# Side-chain swaps in a minibinder against a Pseudomonas response regulator

The target is a response regulator from Pseudomonas, and the sequence here may cover just one domain of it.

Target sequence: MHALKILLLEHNPYQLLAMHQQLNACGIYQVMTAEDTAQAADLMARRGSPDILICDLLPDDEARLAWLRQLSEQRAFYALIVHGNSHRAQLEQATRQARQLGIQALGFLQKPSSPPALRKLLEFYKAVSLLLPVAIEPHHYGELQSPSASLCLPNFPS

The starting design is a 65-residue minibinder: MSEEERRRLEKLEKKIRKAIKILKKRIKALDDEEDEDVEGIKKNGKYLVNKNKKRKKKVEKKLAQ

Predicted starting complex, target first:
């Protein structure tokens, strides 16, 4: 059984630890943590693409949406869970915006989250993972530059 | 389309059908729960089902060509 690889992006170190512990309670132990987008990008480039990126997202945050879209197109991560303090309707709107950009957003969790709610979203990933282009070749030796160098605008050649 | 490409599309269609089945089963299991968060989670599950139904139609169209 493959354990899920999850990257947590959270600027508050206490909330980062709390979410890490909730993932452990769900049986997820391959957890990477980042306090900012630079750390997150570095981890994804150096340690490979996580199955799921968990981060906050506000509606109409154009910079964060563009960053997530670029990473998603590069396959730096495969799925997104939005996790934040915003009202449920705002988290839902942000999730829809990510989806409109082609990002595989599984859903959202309002802080404070719980292991049961988190587990339910993780169960959706198990179904979606059947559809990943799973073995995008183990190009492990030259893989690091592939996310940027292999980026091709999806609509450009068509 | 080559025979190899046709086989790849057939495998993909099978995987999409399986994914939809699993998602629907998990959404149905949530119907027995009256938790406040369940409605949001069900909504996200239904989104994933619809997205994969669209993928399935696209693959079926290619296979029919």
């Amino acid at each position: 059984m493959h354990a899920l690889k999850i990257l947590l992006l959270e600027h508050n170190p206490y909330q980062l630890l709390a979410m890490h512990q909730q993932l452990n309670a769900c049986g997820i132990y391959q957890v990477m943590t980042a306090e900012d987008t630079a750390q997150a990008a570095d981890l994804m480039a150096r340690r490979g693409s996580p199955d799921i990126l968990i981060c906050d997202l506000l509606p109409d945050d154009e910079a964060r949406l563009a960053w997530l879209r670029q990473l998603s197109e590069q396959r730096a991560f495969y799925a997104l869970i939005v996790h934040g303090n915003s009202h449920r309707a705002q988290l839902e709107q942000a999730t829809r915006q990510a989806r409109q950009l082609g990002i595989q957003a599984l859903g959202f969790l309002q802080k404070p989250s719980s292991p049961p709610a988190l587990r339910k979203l993780l169960e959706f990933y198990k179904a979606v993972s059947l559809l990943l282009p799973v073995a995008i070749e183990p190009h492990h030796y030259g893989e690091l530059q592939s996310p940027s160098a292999s980026l091709c605008l999806p609509n450009f050649p068509s | 389309m080559s025979e190899e490409e046709r086989r790849r599309l057939e495998k993909l269609e099978k995987k999409i059908r399986k994914a939809i089945k699993i998602l629907k089963k998990r959404i149905k299991a949530l119907d027995d729960e009256e938790d406040e968060d369940v409605e949001g989670i069900k909504k996200n599950g239904k989104y994933l089902v619809n997205k994969n139904k669209k993928r399935k139609k696209k693959v079926e169209k290619k296979l029919a060509q």

The site on the target includes a helical stretch from Ala117 to Leu131, the strand and loop residues around Gln104 to Phe108, and the helical residues Arg88, Glu92 and Arg99. The binder meets it with two helices and the loop between them. All structures here, and all gains, losses and ties, are computational estimates rather than measurements. Each variant is compared with the parent sequence, meaning the best design up to that point.

## Lys43→Arg

Lys43→Arg is level with the parent sequence by the score. Lys43, on the binder's second helix, packs against the target's Glu92 and forms a salt bridge with it. Arginine loses the packing but keeps the bridge, which suggests that either positive side chain will do. Lysine stays.

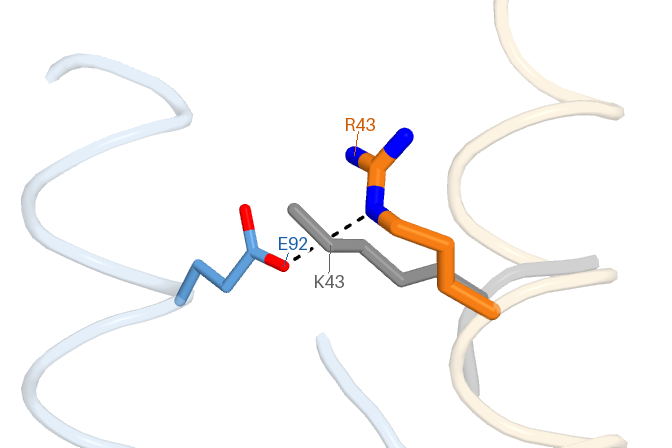
Lys43→Arg beside the target's Glu92, with the old side chain in gray, the new one in orange and target residues in blue. Only one of the repeated predictions is pictured each time, with dashes for its possible hydrogen bonds; the text goes by what most predictions agree on, which may be fewer bonds.

## Asp37→Tyr

By the score, Asp37→Tyr is far inferior. The binder's Asp37, early in the second helix, makes a salt bridge with the target's Arg88. Tyrosine is neutral and much larger, and the variant has no reliably predicted binding position. The lost charge, the added bulk or both may be responsible.

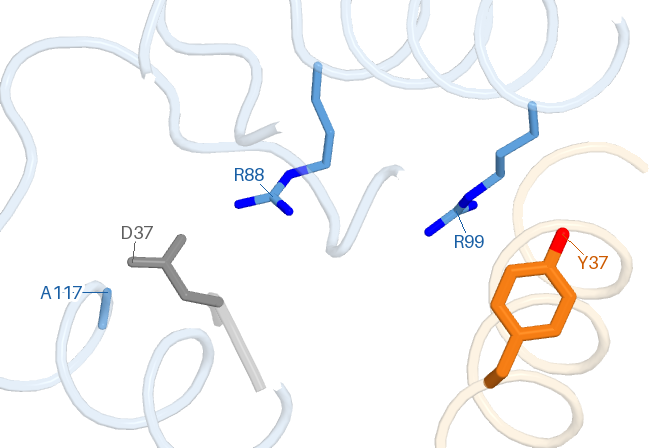
Asp37→Tyr, overlaid on the parent's pose, with the target's Arg88, Arg99 and Ala117.

## Ala19→Glu

The Ala19→Glu variant is inferior by a wide margin. Ala19 sits on the binder's first helix with its methyl group against the target's Ala127 and Leu131. With glutamate, the complex cannot be modelled with confidence. A longer, charged side chain probably fits poorly against this nonpolar patch.

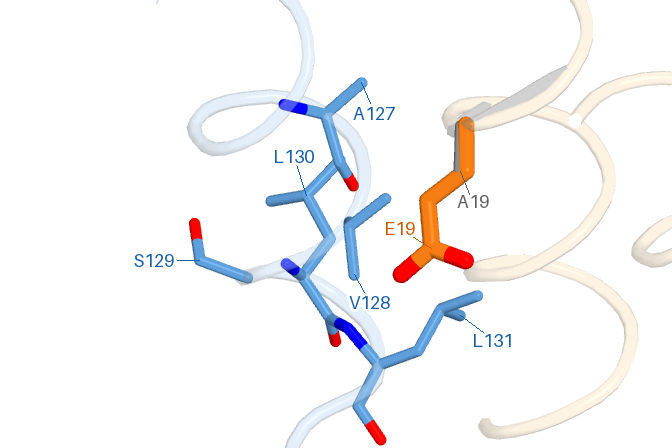
Ala19→Glu, overlaid on the parent's pose, near target residues Ala127 through Leu131.

## Asn44→Ser

Asn44→Ser is far superior by the score and becomes the new parent sequence. On the binder's second helix, Asn44 hydrogen bonds to the target's Arg99 and packs against Leu106 and Gly107. Serine only grazes those three, along with Phe108 and Phe124, while the binder's Asp37 gains a contact with the target's Ala117.

Lighter contact at position 44 does not itself explain the gain. One reading is that the smaller side chain lets the helix settle more comfortably onto the target.

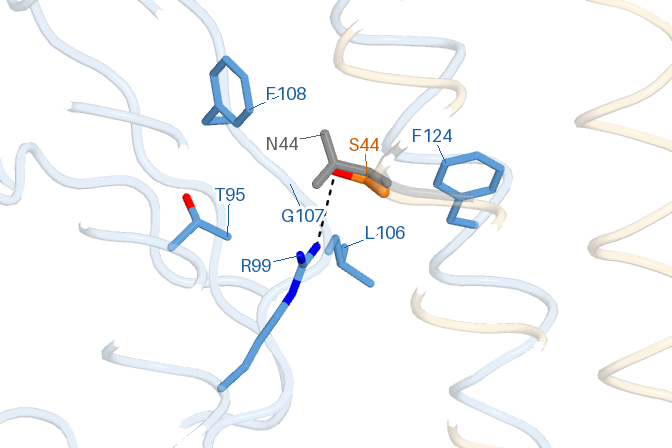
Asn44→Ser among the target's Arg99, Leu106, Gly107, Phe108 and Phe124.

## Arg26→Glu

The charge reversal Arg26→Glu is superior by the score, so it joins Ser44 in the parent sequence. Arg26, on the binder's first helix, forms a salt bridge with the target's Glu123 and packs against Glu123 and Phe124. Glutamate keeps that packing and pairs with the target's Lys120, through a salt bridge and a hydrogen bond involving the backbone.

There are costs: Glu26 lies close to the like charge of Glu123, and the binder's Glu33 loses its own bridge to Lys120. The new pairing apparently outweighs both, perhaps because a helix holds the acid more steadily than a loop does.

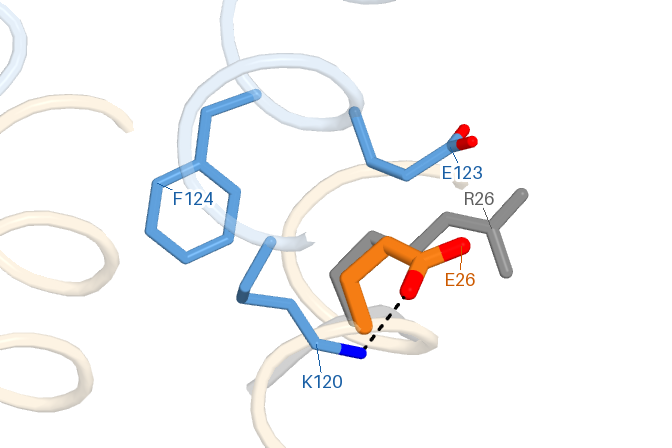
Arg26→Glu with the target's Lys120, Glu123 and Phe124.

## Ala29→Tyr

Swapping Ala29→Tyr leaves the score about where it was. This residue on the binder's first helix only brushes the target's Lys120, whether it is alanine or tyrosine. The ring seems to have room but little to pack against, and the parent keeps alanine.

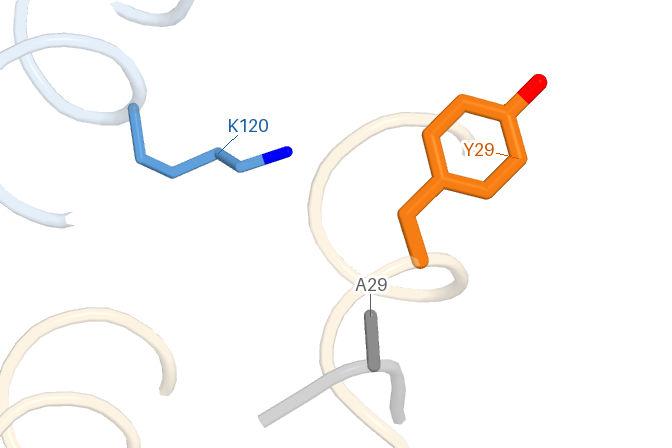
Ala29→Tyr near the target's Lys120.

## Gly45→Met

Gly45→Met comes out heavily inferior by the score. Gly45, on the binder's second helix, makes only glancing contact with the target's Phe124, yet the methionine variant finds no dependable placement. Little contact need not mean spare room: glycine may be what allows the helix to approach so closely.

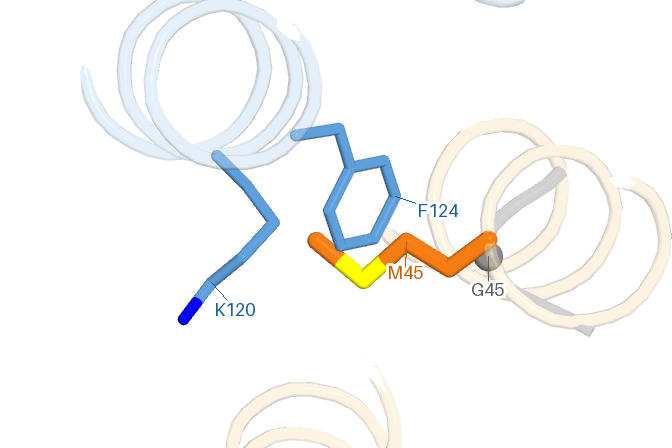
Gly45→Met, overlaid on the parent's pose, with the target's Lys120 and Phe124.

## Tyr47→Asn

With Tyr47→Asn, the design is far inferior to the parent sequence. Tyr47, on the binder's second helix, packs against the target's Arg99, and so does asparagine, so a change of partner cannot explain the drop. An aromatic ring offers arginine a broad face and possible cation–π attraction, which a short amide is unlikely to replace.

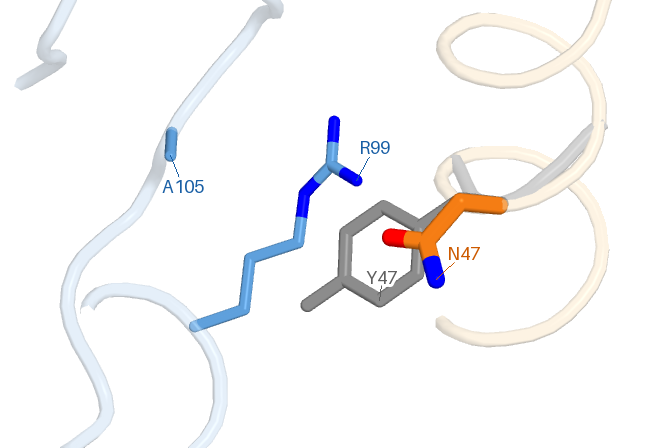
Tyr47→Asn beside the target's Arg99 and Ala105.

## Leu48→Gln

The score ranks Leu48→Gln as much inferior. Leu48 reaches from the binder's second helix to the target's Phe124 and Val128, and with glutamine the predicted docking becomes uncertain. The two side chains are similar in size, so polarity is the likely problem, as these target side chains offer an amide no ordinary hydrogen bonds.

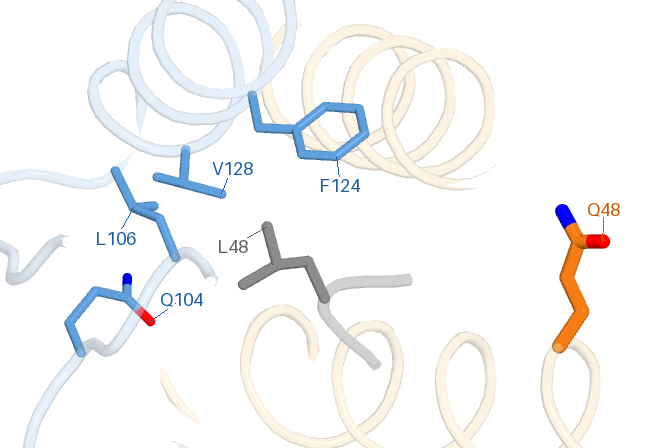
Leu48→Gln, overlaid on the parent's pose, with the target's Gln104, Leu106, Phe124 and Val128.

## Ile41→Asp

Ile41→Asp is sharply inferior by the score. From the binder's second helix, Ile41 packs against the target's Ala117, Lys120, Leu121 and Phe124. The aspartate variant yields no trustworthy complex. Even with a lysine nearby, burying a short, charged side chain in these mostly nonpolar surroundings is probably costly.

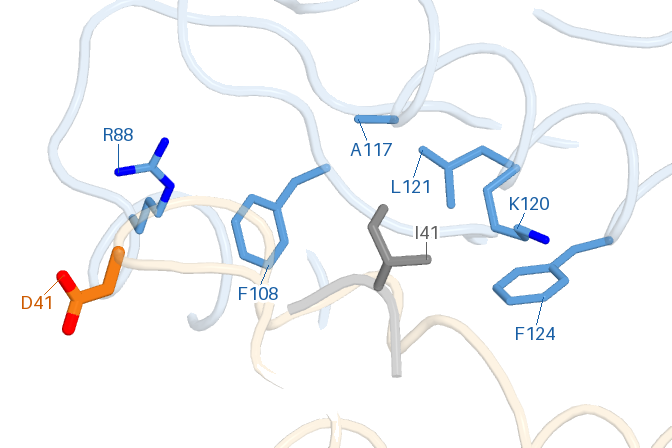
Ile41→Asp, overlaid on the parent's pose, with target residues including Ala117, Lys120, Leu121 and Phe124.

## Arg55→Met

For Arg55→Met, the score is essentially unchanged. Arg55, late in the binder's second helix, is only just in contact with the target's Leu131, whereas methionine packs against it. The pairing makes chemical sense but seems to count for little at this edge of the interface, and arginine remains.

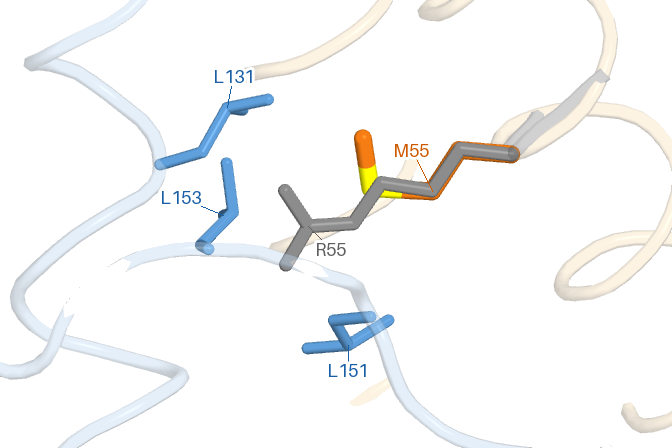
Arg55→Met, with the old binder overlaid on the new pose, near the target's Leu131, Leu151 and Leu153.

## Lys43→Tyr

Lys43→Tyr proves far inferior by the score. The binder's Lys43 forms a salt bridge with the target's Glu92, while tyrosine merely skims Glu92, Arg96 and Arg99. Since arginine kept the bridge and tied with lysine earlier, positive charge is probably what matters here.

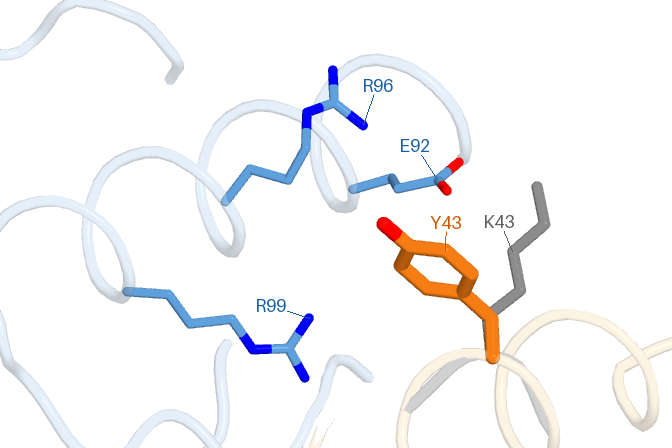
Lys43→Tyr with the target's Glu92, Arg96 and Arg99.

## Ser44→Tyr

Ser44→Tyr makes the design greatly inferior by the score. In the current parent, the binder's Ser44 hydrogen bonds to the backbone of the target's Leu106. Tyrosine instead packs against the target's Arg99 and Phe124 and hydrogen bonds to Gln104.

The binder also shifts position. Its Ile27 comes away from the target's Phe124, and its Glu36 and Lys43 lose their salt bridges to Arg88 and Glu92, respectively. With serine ahead of both asparagine and tyrosine, space at this position appears to be limited.

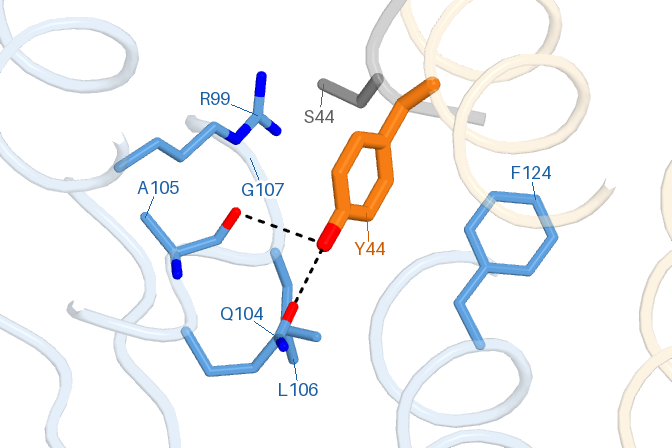
Ser44→Tyr among target residues including Arg99, Gln104, Leu106 and Phe124.

## Leu23→Gln

By the score, Leu23→Gln is inferior, and by a lot. Leu23, on the binder's first helix, rests against the target's Phe124 and Ala127. With glutamine, no convincing binding arrangement emerges. As with the binder's Leu48, the surface around Phe124 seems to need a hydrocarbon partner.

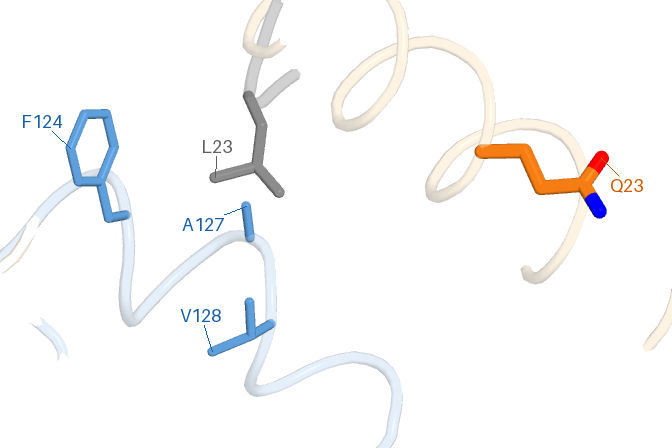
Leu23→Gln, overlaid on the parent's pose, with the target's Phe124, Ala127 and Val128.

## Leu30→Lys

The Leu30→Lys variant is far inferior to its parent. Leu30, toward the end of the binder's first helix, packs against the target's Lys120, a residue with a long nonpolar stem as well as a charged tip. Lysine at position 30 leaves the binder's placement in doubt, plausibly because it replaces that packing with repulsion between two positive charges.

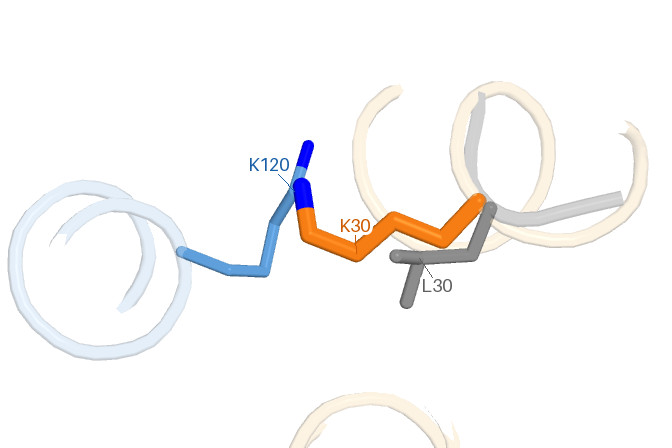
Leu30→Lys, overlaid on the parent's pose, beside the target's Lys120.

## Ile41→Leu

Ile41→Leu is superior by the score and is carried forward. The binder's Ile41 packs against the target's Ala117, Lys120, Leu121 and Phe124; leucine keeps the first three and loses Phe124. Those contacts do not account for the gain. Leucine preserves the nonpolar character that aspartate removed, and its different branching may suit the helix or the local surface better.

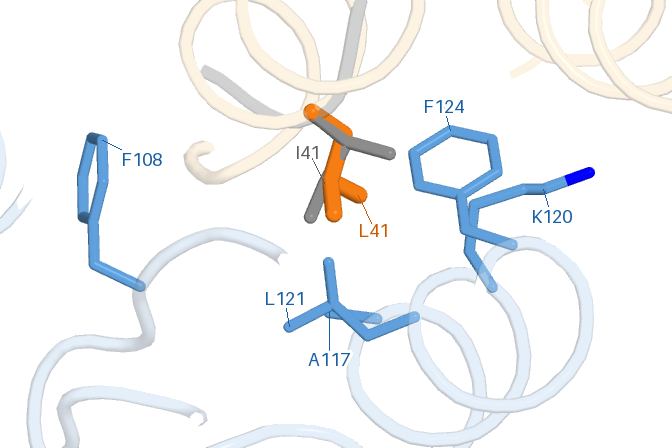
Ile41→Leu with the target's Phe108, Ala117, Lys120, Leu121 and Phe124.

## The resulting design

The best design overall carries Arg26→Glu + Ile41→Leu + Asn44→Ser. It is far superior to the starting design by the score, and its interface is predicted with confidence.

Final sequence: MSEEERRRLEKLEKKIRKAIKILKKEIKALDDEEDEDVEGLKKSGKYLVNKNKKRKKKVEKKLAQ

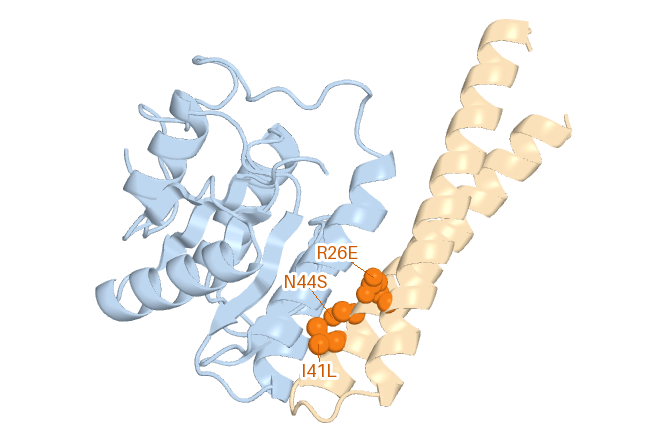
The whole final complex, with the target in pale blue, the binder in pale orange and the side chains that differ from the start as orange spheres.

## What this target wants from a binder

The predictions favor nonpolar cover along the target's helix from Ala117 to Leu131. Binder Leu23 and Leu48 meet Phe124, Leu30 lies against Lys120, and Leu41 contacts Ala117, Lys120 and Leu121. Leucine is preferred to isoleucine at position 41, and every polar or charged replacement tried at these four positions is heavily penalized.

They also favor small side chains at binder positions 19, 44 and 45: alanine, serine and glycine, respectively. Serine has the added ability to hydrogen bond to the backbone of the target's Leu106. Binder position 47 does much better with tyrosine than asparagine against the target's Arg99.

Around this core, the modelled interface benefits from matched charges: binder Glu26 with target Lys120, binder Asp37 with target Arg88, and lysine or arginine at binder position 43 with target Glu92. The swaps tried at binder positions 29 and 55 make little difference. The main things to avoid, by these predictions, are polar groups against the nonpolar patch, a positive charge at position 30, bulk at positions 44 and 45, and trading a salt bridge for an aromatic ring.